# Shaping a minibinder against MraZ

The surface of MraZ considered here is built mostly from helices, bordered by strands and loops, and it mixes aromatic and aliphatic side chains with polar and charged ones. The target is a transcriptional regulator from Rhodothermales, and the binder is a 65-residue miniprotein with two helices joined by a loop. All structures and binding outcomes below are computed, and none has been measured.

Target sequence: MAGFKGQAENTIDGKGRLPVPAKMRRELTPDAKSTFVATRGVEQCILLYPLDEWEVIEERIREKNQFVTANRGFVRTLLRWADELTLDAQGRIALPKPLLKFAGLEPGQKVSVLGIMDRLEVWNTETLDAHEDDQEESYESLAERVMGEDGI

Starting binder: NPDLEKDIEIYLLAFASFQGIYEYGLENLDELSEEEIEEFEQFKKDFFEFQKYMYEEIKRMLAEQ

Modelled complex:
């Protein structure tokens, strides 16, 4: 499957809408239904998964996570609260304010949109520049930072 | 082990995605009906158990290296 590639800079408008770069919109399959699932990244960025790619992630979790399989009601509840963002006629998605706040973004601000194969990443450009200087973190350290009790 | 690293990345991304959905729900509670509030309270309990399970699963997978 051809995936997202490259980088573009766009501006979030006054209502928190992000124009998705045309080159990235053209990589969407019909099964994505012009829809992204938006969530926070492990780093301070917003992740945008095409709907069909999000469904693959959920299935992989089910296959490898007995807790999730045994709790299908839990998964169904999570999906009810998932933030699905459908492209408008002008190729824009409305980013939720909590995600903007998490990523250090405000309406009117310039952002970097990265294509990373199965997803897009939306970054504050200054945060992205600082992140590119970092060394790779161990997976155990990363898991503790993201999933430890301090993270919730 | 590239396959293990890929599985770990998928679990971490899935967790961050679910955490984002959970935090979004917290910010919008005042727009929910009483029935939706009860569903959200059950979701909060399930999400906490999901987080604990995912954290232990990742640690188990890293110990296998």
């Amino acid at each position: 499957m051809a995936g997202f590639k490259g980088q573009a800079e766009n501006t979030i408008d006054g209502k928190g809408r992000l124009p998705v770069p045309a080159k990235m919109r053209r990589e969407l399959t019909p099964d994505a239904k012009s829809t992204f699932v938006a969530t926070r990244g492990v780093e301070q960025c917003i992740l945008l998964y095409p709907l069909d790619e999000w469904e693959v992630i959920e299935e992989r979790i089910r296959e490898k996570n007995q807790f999730v399989t045994a709790n299908r009601g839990f998964v169904r509840t999570l999906l009810r609260w998932a933030d699905e963002l459908t492209l408008d006629a002008q190729g824009r998605i409305a980013l939720p304010k909590p995600l903007l706040k998490f990523a250090g973004l405000e309406p009117g601000q310039k952002v970097s949109v990265l294509g990373i194969m199965d997803r897009l990443e939306v970054w504050n450009t200054e945060t992205l520049d600082a992140h590119e200087d970092d060394q790779e973190e161990s997976y155990e350290s990363l898991a503790e930072r993201v999933m430890g009790e301090d993270g919730i | 082990n590239p396959d293990l690293e890929k599985d770990i990345e998928i679990y971490l991304l899935a967790f961050a995605s679910f955490q984002g959905i959970y935090e979004y729900g917290l910010e919008n509670l005042d727009e929910l009906s009483e029935e939706e509030i009860e569903e959200f309270e059950q979701f909060k309990k399930d999400f906490f158990e999901f987080q604990k399970y995912m954290y232990e699963e990742i640690k188990r997978m890293l110990a296998e290296q």

Each candidate is made from the working design, the best binder so far, and is compared with it.

## The two binder helices

Introduced into the starting binder, E23R+Y53F is predicted to leave binding about the same. It reverses a charge on the binder's first helix and removes a hydroxyl from the second. Neither version can be placed reliably on the target, and the starting binder remains the working design.

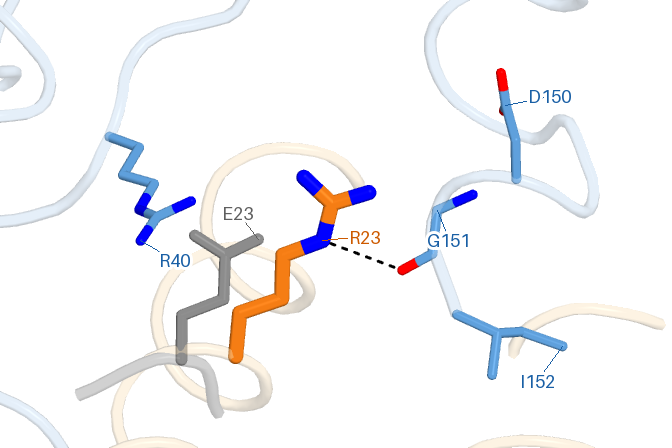
E23R is shown with target Arg40, Asp150, Gly151 and Ile152, with the old side chain gray, the new one orange and target residues blue. Dashes in these pictures mark polar contacts in a single prediction; the description keeps to bonds found in a majority of the models.

The predicted effect of Y53F alone is essentially null. The binder keeps its aromatic ring and still lacks a definite position on the target, so the replacement is set aside.

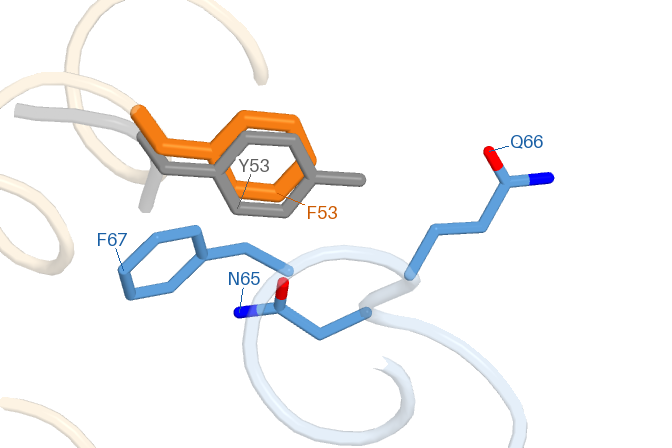
Y53F is shown with target Asn65, Gln66 and Phe67.

With I21V+Y24L, the binder is expected to hold the target about as firmly. Both first-helix side chains shrink and are nonpolar afterwards. The binding mode stays uncertain, and the working design is unchanged.

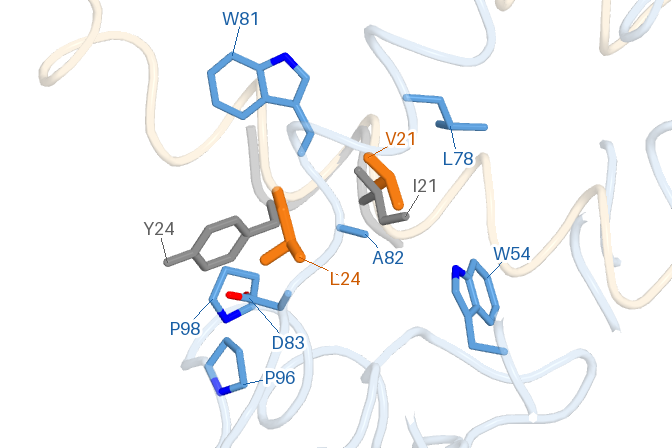
I21V+Y24L is shown with target Trp54, Leu78, Ala82, Asp83 and Pro98.

With L12E+F40L, the modelled association seems to deteriorate, and the candidate is dropped. The binder's first helix gains a charge and its second loses a ring. Reduced hydrophobic surface may be the cost, but there are no dependable contacts to confirm this.

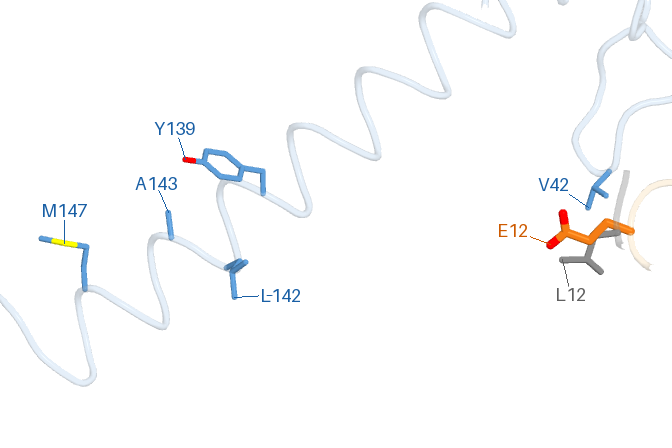
L12E is shown with target Val42, Tyr139, Leu142, Ala143 and Met147.

Engineered into the working design, Q19D+E39W+M54H loosens predicted binding and is discarded. It adds an acid to the binder's first helix, while the second trades an acid for a bulky ring and methionine for the more polar histidine. With the placement still unresolved, contacts cannot explain the loss.

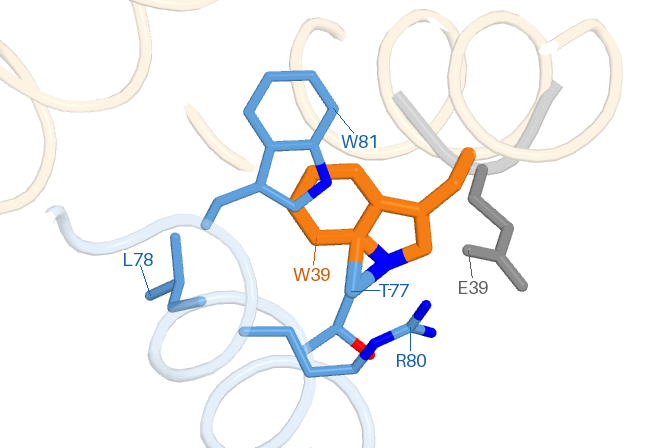
E39W is shown with target Thr77, Leu78, Arg80 and Trp81.

## The target's last helix, Arg40 and Phe67

The computed effect of F15L on binding is favorable. The binder now takes up a definite position, with Leu15 on its first helix resting against target Ala143 and Met147. In this sequence, leucine may fit that nonpolar patch more easily than a broad ring. This candidate becomes the working design.

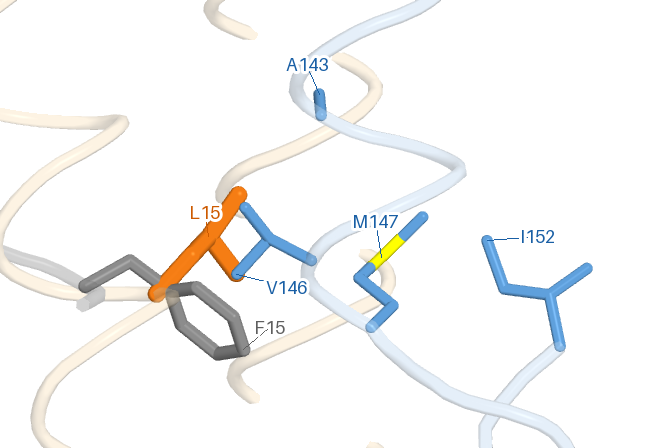
F15L is shown with target Ala143, Val146, Met147 and Ile152.

With I8K, the binder is predicted to hold the target less firmly. Binder Ile8, early in the first helix, lies against target Tyr139, whereas the lysine version has no clear placement. A branched hydrocarbon probably suits that ring better than a flexible, charged chain, and Ile8 stays.

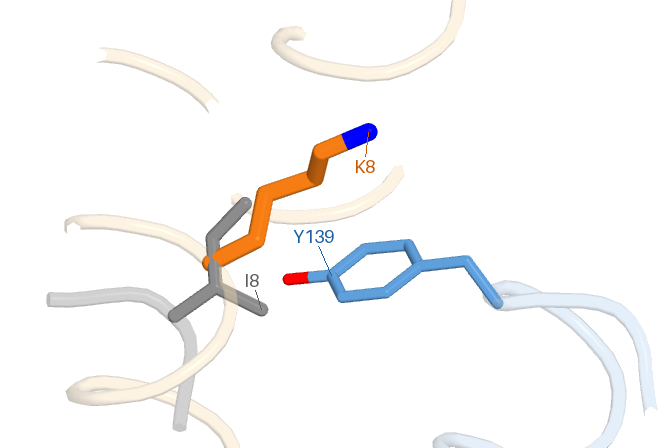
I8K is shown with target Tyr139.

With G20A, the computed association appears to weaken. Binder Gly20 in the first helix only grazes target Arg40, yet adding a methyl group leaves the binding mode uncertain. Alanine usually stabilizes helices, so the likelier problem is lack of room where this helix approaches the target. Glycine is kept.

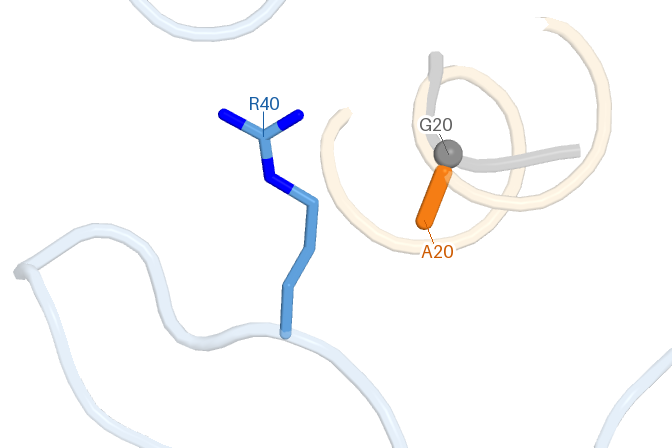
G20A is shown with target Arg40.

Built into the working design, F50Q roughly preserves predicted binding. Binder Phe50 in the second helix sits against target Phe67 and Phe74. Glutamine keeps the former contact, loses the latter and hydrogen-bonds to target Asn65. Elsewhere, binder Tyr11 reaches target Lys64, while binder Glu49, Gln51 and Tyr55 lose contacts. The gains and losses may cancel, and Phe50 remains.

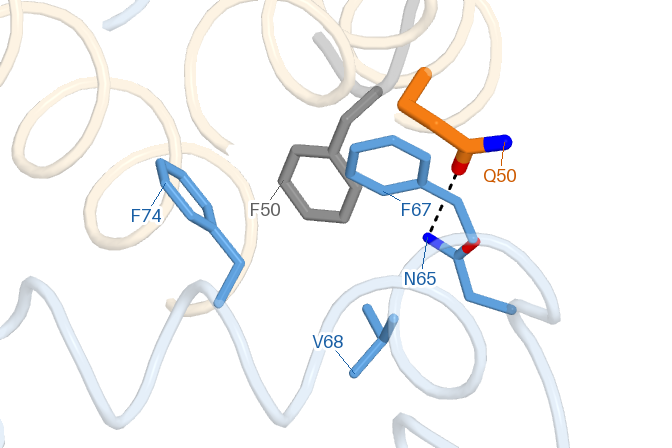
F50Q is shown with target Asn65, Phe67, Val68 and Phe74.

For Q19Y, the predicted effect on binding is unfavorable. Binder Gln19 leans on target Met147 at the end of the target's last helix, and with tyrosine the complex is no longer well defined. A rigid ring may fit here less readily than a slender polar chain. The replacement is dropped.

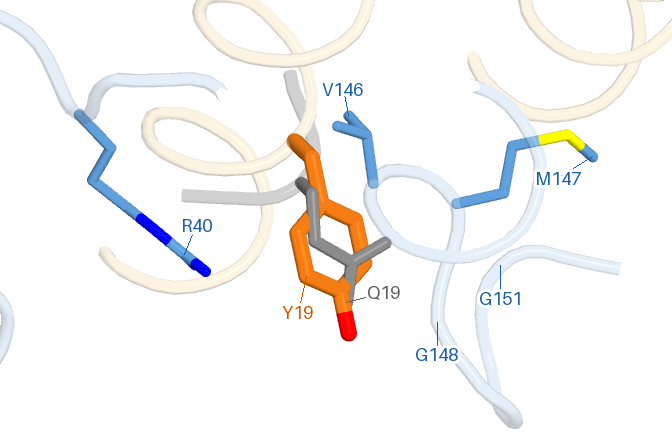
Q19Y is shown with target Arg40, Val146, Met147, Gly148 and Gly151.

## Around target Gln66, Trp81 and Val146

With L15F+E39D+Y53Q, the binder is expected to hold the target more firmly. It shifts on the surface, and its restored Phe15 meets target Val146 in place of Ala143 and Met147. On the binder's second helix, shortening Glu39 to aspartate gives up a salt bridge to target Arg80. Binder Tyr53 lies against target Asn65 and Phe67 and hydrogen-bonds to the Gln66 backbone, whereas glutamine lies along target Gln66 and Phe67 and bonds to the backbone of both, a role well suited to an amide.

Binder Tyr11 and Ala14 also gain contact with target Lys64 and Ile61, respectively, and binder Ser17 hydrogen-bonds to target Tyr49. Binder Asp7, Glu9 and Ile10 lose their respective links to target Arg60, Tyr139 and Ile61. The benefit may come from this new seating as a whole, and no single replacement can be credited. All three are carried forward.

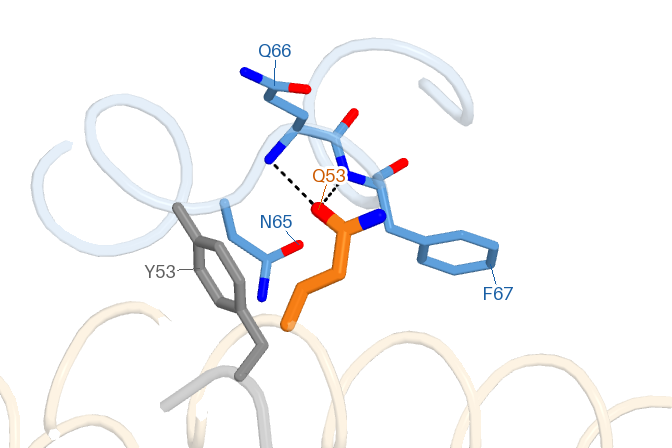
Y53Q is shown with target Asn65, Gln66 and Phe67.

With Q19R+L32Y, the modelled association seems to improve. Binder Arg19 keeps glutamine's hydrogen bond to the backbone of target Val146 and also lies against that residue. In the binder's loop, Tyr32 takes over leucine's contact with target Trp81, offering one ring to another, while binder Asp39 now touches target Arg80. Binder Phe48 loses target Ile152. Either replacement could supply the gain, and both enter the working design.

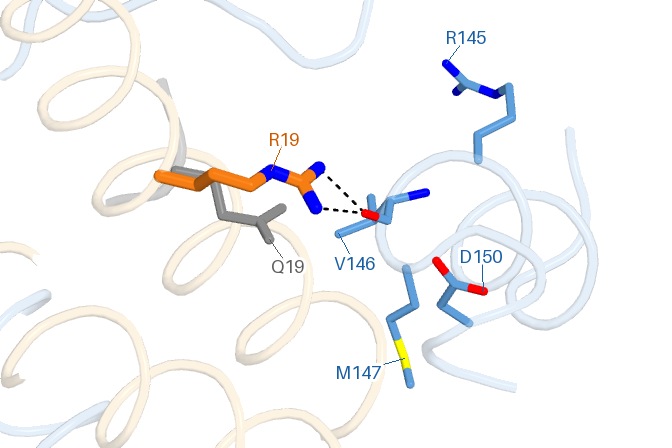
Q19R is shown with target Arg145, Val146, Met147 and Asp150.

Added to the working design, E57D tightens predicted binding and is retained. Binder Glu57, late in the second helix, rests on target Lys64 and forms a salt bridge with it, while the shorter aspartate merely brushes target Lys64, Asn65 and Gln66. Target Asn65 gains a hydrogen bond from binder Tyr11 and contact with binder Gln53. In exchange, binder Gln53 loses its bond to the target Gln66 backbone, and binder Met54 leaves target Ile61 and Asn65. The shorter acid may let its neighbors settle better, since its own contacts do not explain the gain.

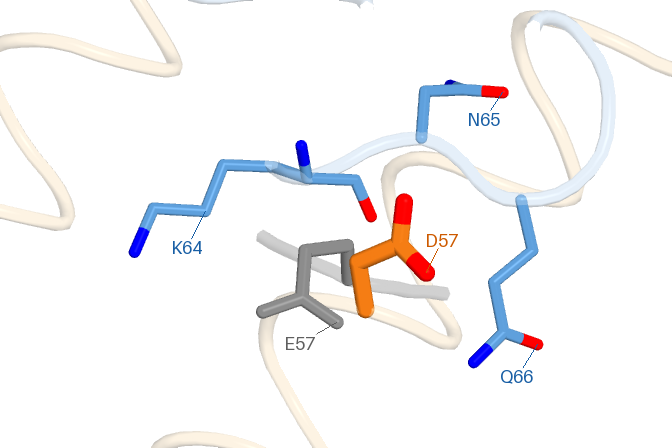
E57D is shown with target Lys64, Asn65 and Gln66.

## The surface around target Trp54 and Leu78

The computed effect of S17I is strongly unfavorable. Binder Ser17 in the first helix nestles against target Tyr49 and Trp54, hydrogen-bonding to Tyr49 and, through its backbone, to target Thr39. With isoleucine, the binder has no reliable placement. The site probably needs a small polar group, and isoleucine both removes the hydroxyl and adds bulk. Serine stays.

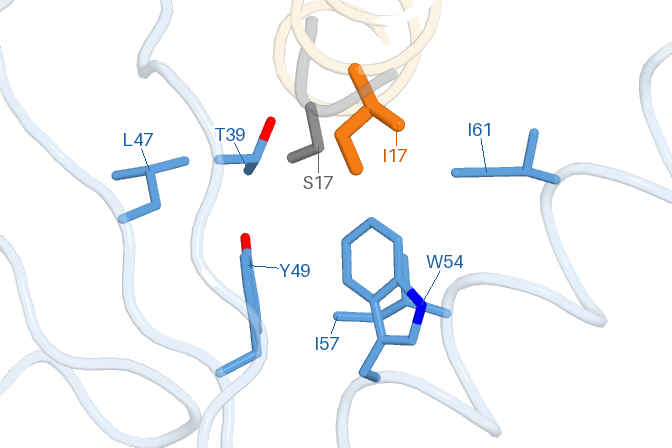
S17I is shown with target Thr39, Leu47, Tyr49 and Trp54.

With I21V+Y24W+E49D, the binder is predicted to hold the target far less firmly. Binder Val21 keeps isoleucine's contacts with target Thr39, Trp54, Leu78 and Ala82, and binder Asp49 still touches target Phe67. The clearest change is at binder position 24, where tryptophan loses tyrosine's hydrogen bond to target Asp83 and its contact with target Arg40, reaching target Ala82 and Pro96 instead. Binder Asn28 also leaves target Pro98, though binder Asp7 gains a salt bridge to target Lys64. The missing hydroxyl is a plausible cause, but it is not tested alone. The candidate is dropped.

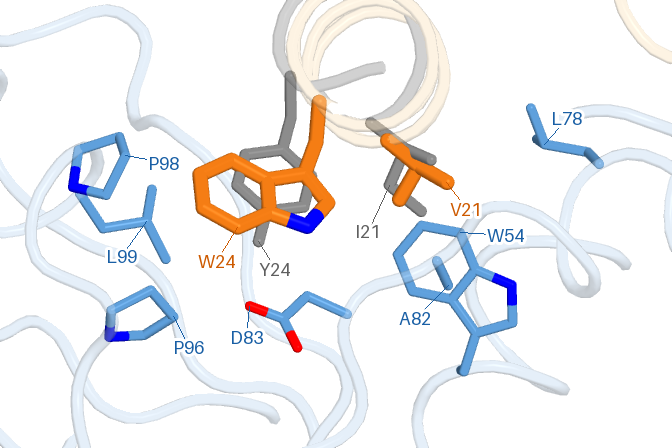
I21V+Y24W is shown with target Trp54, Leu78, Ala82, Asp83, Pro96 and Pro98.

With I10W+F43V+R60Y, the modelled association seems to deteriorate sharply. In the working design, binder Phe43 on the second helix fits among target Phe74, Thr77, Leu78 and Trp81. Binder Ile10 touches target Arg60, while the binder's own Arg60 skims target Lys64 and Gln66. The candidate has no settled binding mode and is discarded. Valine may leave the largely hydrophobic hollow underfilled, although either new ring could also interfere.

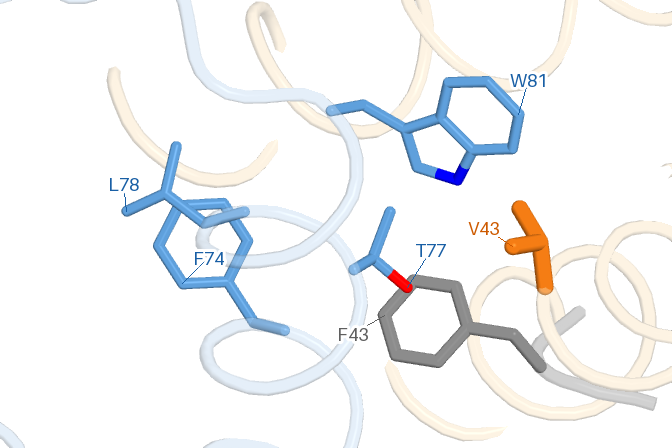
F43V is shown with target Phe74, Thr77, Leu78 and Trp81.

## The first helix beside target Met147 and Ile61

Engineered into the current working design, F15L greatly loosens predicted binding. Binder Phe15 rests on target Val146 and Met147, and leucine keeps both while adding target Ala143. Farther away, binder Phe18 loses target Ile57 and Glu58, and the hydrogen bond from binder Tyr11 moves to the backbone of target Asn65. Binder Asp7 and Met54 gain links to target Lys64 and Ile61, respectively.

The local contacts do not account for so large a loss. The same replacement is favorable in the starting sequence, which suggests that the preferred side chain depends on the other residues and on how the binder sits. Phe15 is kept.

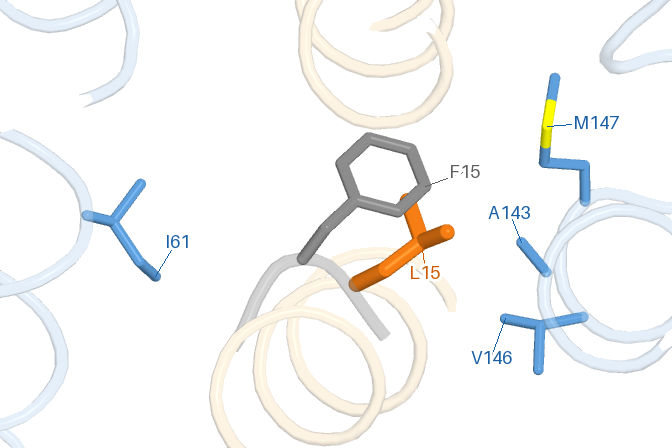
F15L is shown with target Ile61, Ala143, Val146 and Met147.

The predicted effect of I10N is about neutral. Asparagine gives up the contact between binder Ile10 and target Arg60, while binder Asp7 forms a salt bridge with target Lys64. Either the lost contact matters little or the charge pair offsets it. The working design keeps Ile10.

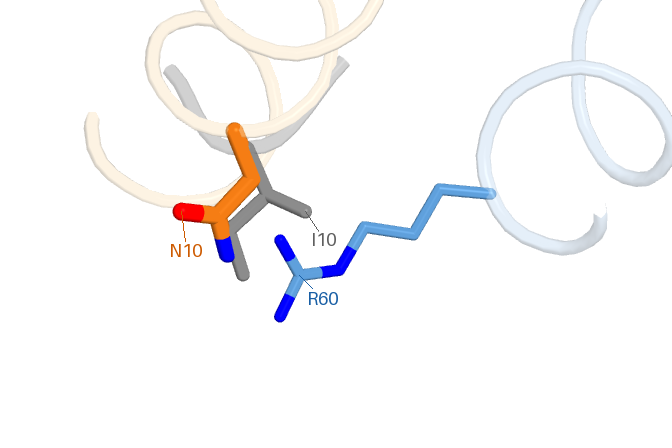
I10N is shown with target Arg60.

With Y11F+Q53K, the binder is expected to hold the target much less firmly. Binder Phe11 still meets target Ile61 and Lys64 but loses tyrosine's contact and hydrogen bond with target Asn65. Binder Lys53 keeps target Phe67 but leaves Asn65 and Gln66. The backbone of binder Phe50 also loses its bond to target Asn65, and binder Phe18 parts from target Ile57. A new salt bridge from binder Glu23 to target Arg40 does not compensate. Disruption around target Asn65 is a likely cause, though the two replacements cannot be separated, and neither is kept.

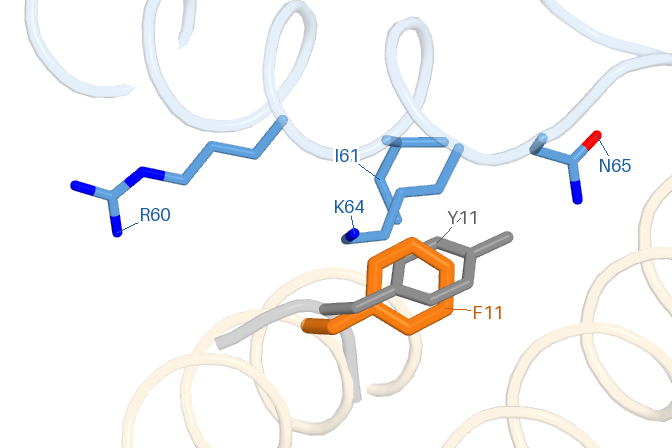
Y11F is shown with target Arg60, Ile61, Lys64 and Asn65.

## The whole interface

The best design overall carries Q19R+L32Y+E39D+Y53Q+E57D. Its predicted binding is far better than that of the starting binder, and its modelled interface is well defined.

Final binder: NPDLEKDIEIYLLAFASFRGIYEYGLENLDEYSEEEIEDFEQFKKDFFEFQKQMYEDIKRMLAEQ

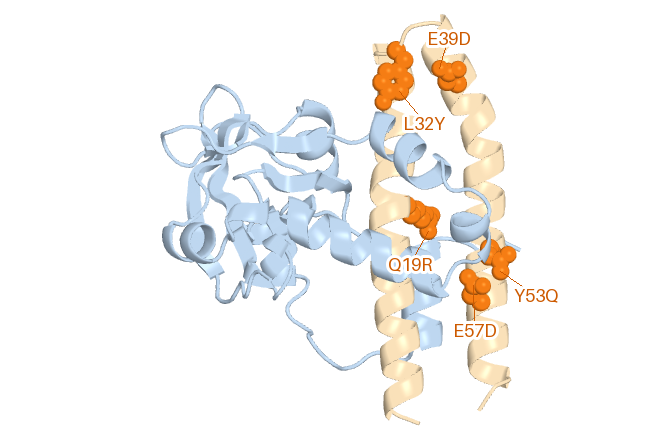
The final complex is shown with the target pale blue, the binder pale orange and the side chains that differ from the start as orange spheres.

The predictions favor a binder with a broad hydrophobic face. Binder Phe18, Ile21, Phe43 and Phe50 cover the surface formed by target Trp54, Ile61, Phe74 and Leu78, although glutamine is tolerated at position 50 in an earlier working design. Binder Tyr32 and Phe40 meet target Trp81. Along the target's last helix, the models favor nonpolar side chains at binder positions 8, 12 and 15, with phenylalanine at 15 in the final arrangement.

Around this face, the favored design has specific polar partners: binder Ser17 for target Tyr49, binder Tyr24 for target Asp83 and binder Tyr11 for target Asn65. It also has a flexible hydrogen-bond donor at position 19, glutamine at 53 and short acids at 39 and 57, with binder Asp39 ending in a salt bridge to target Arg80. Binder position 10 accepts either isoleucine or asparagine.

The predictions argue against lysine at binder position 8, hydrophobic bulk at 17, tyrosine at 19 and even a methyl group at 20. Less directly, through combined replacements, they also discourage shrinking binder Phe43 or giving up the hydroxyls of binder Tyr11 and Tyr24.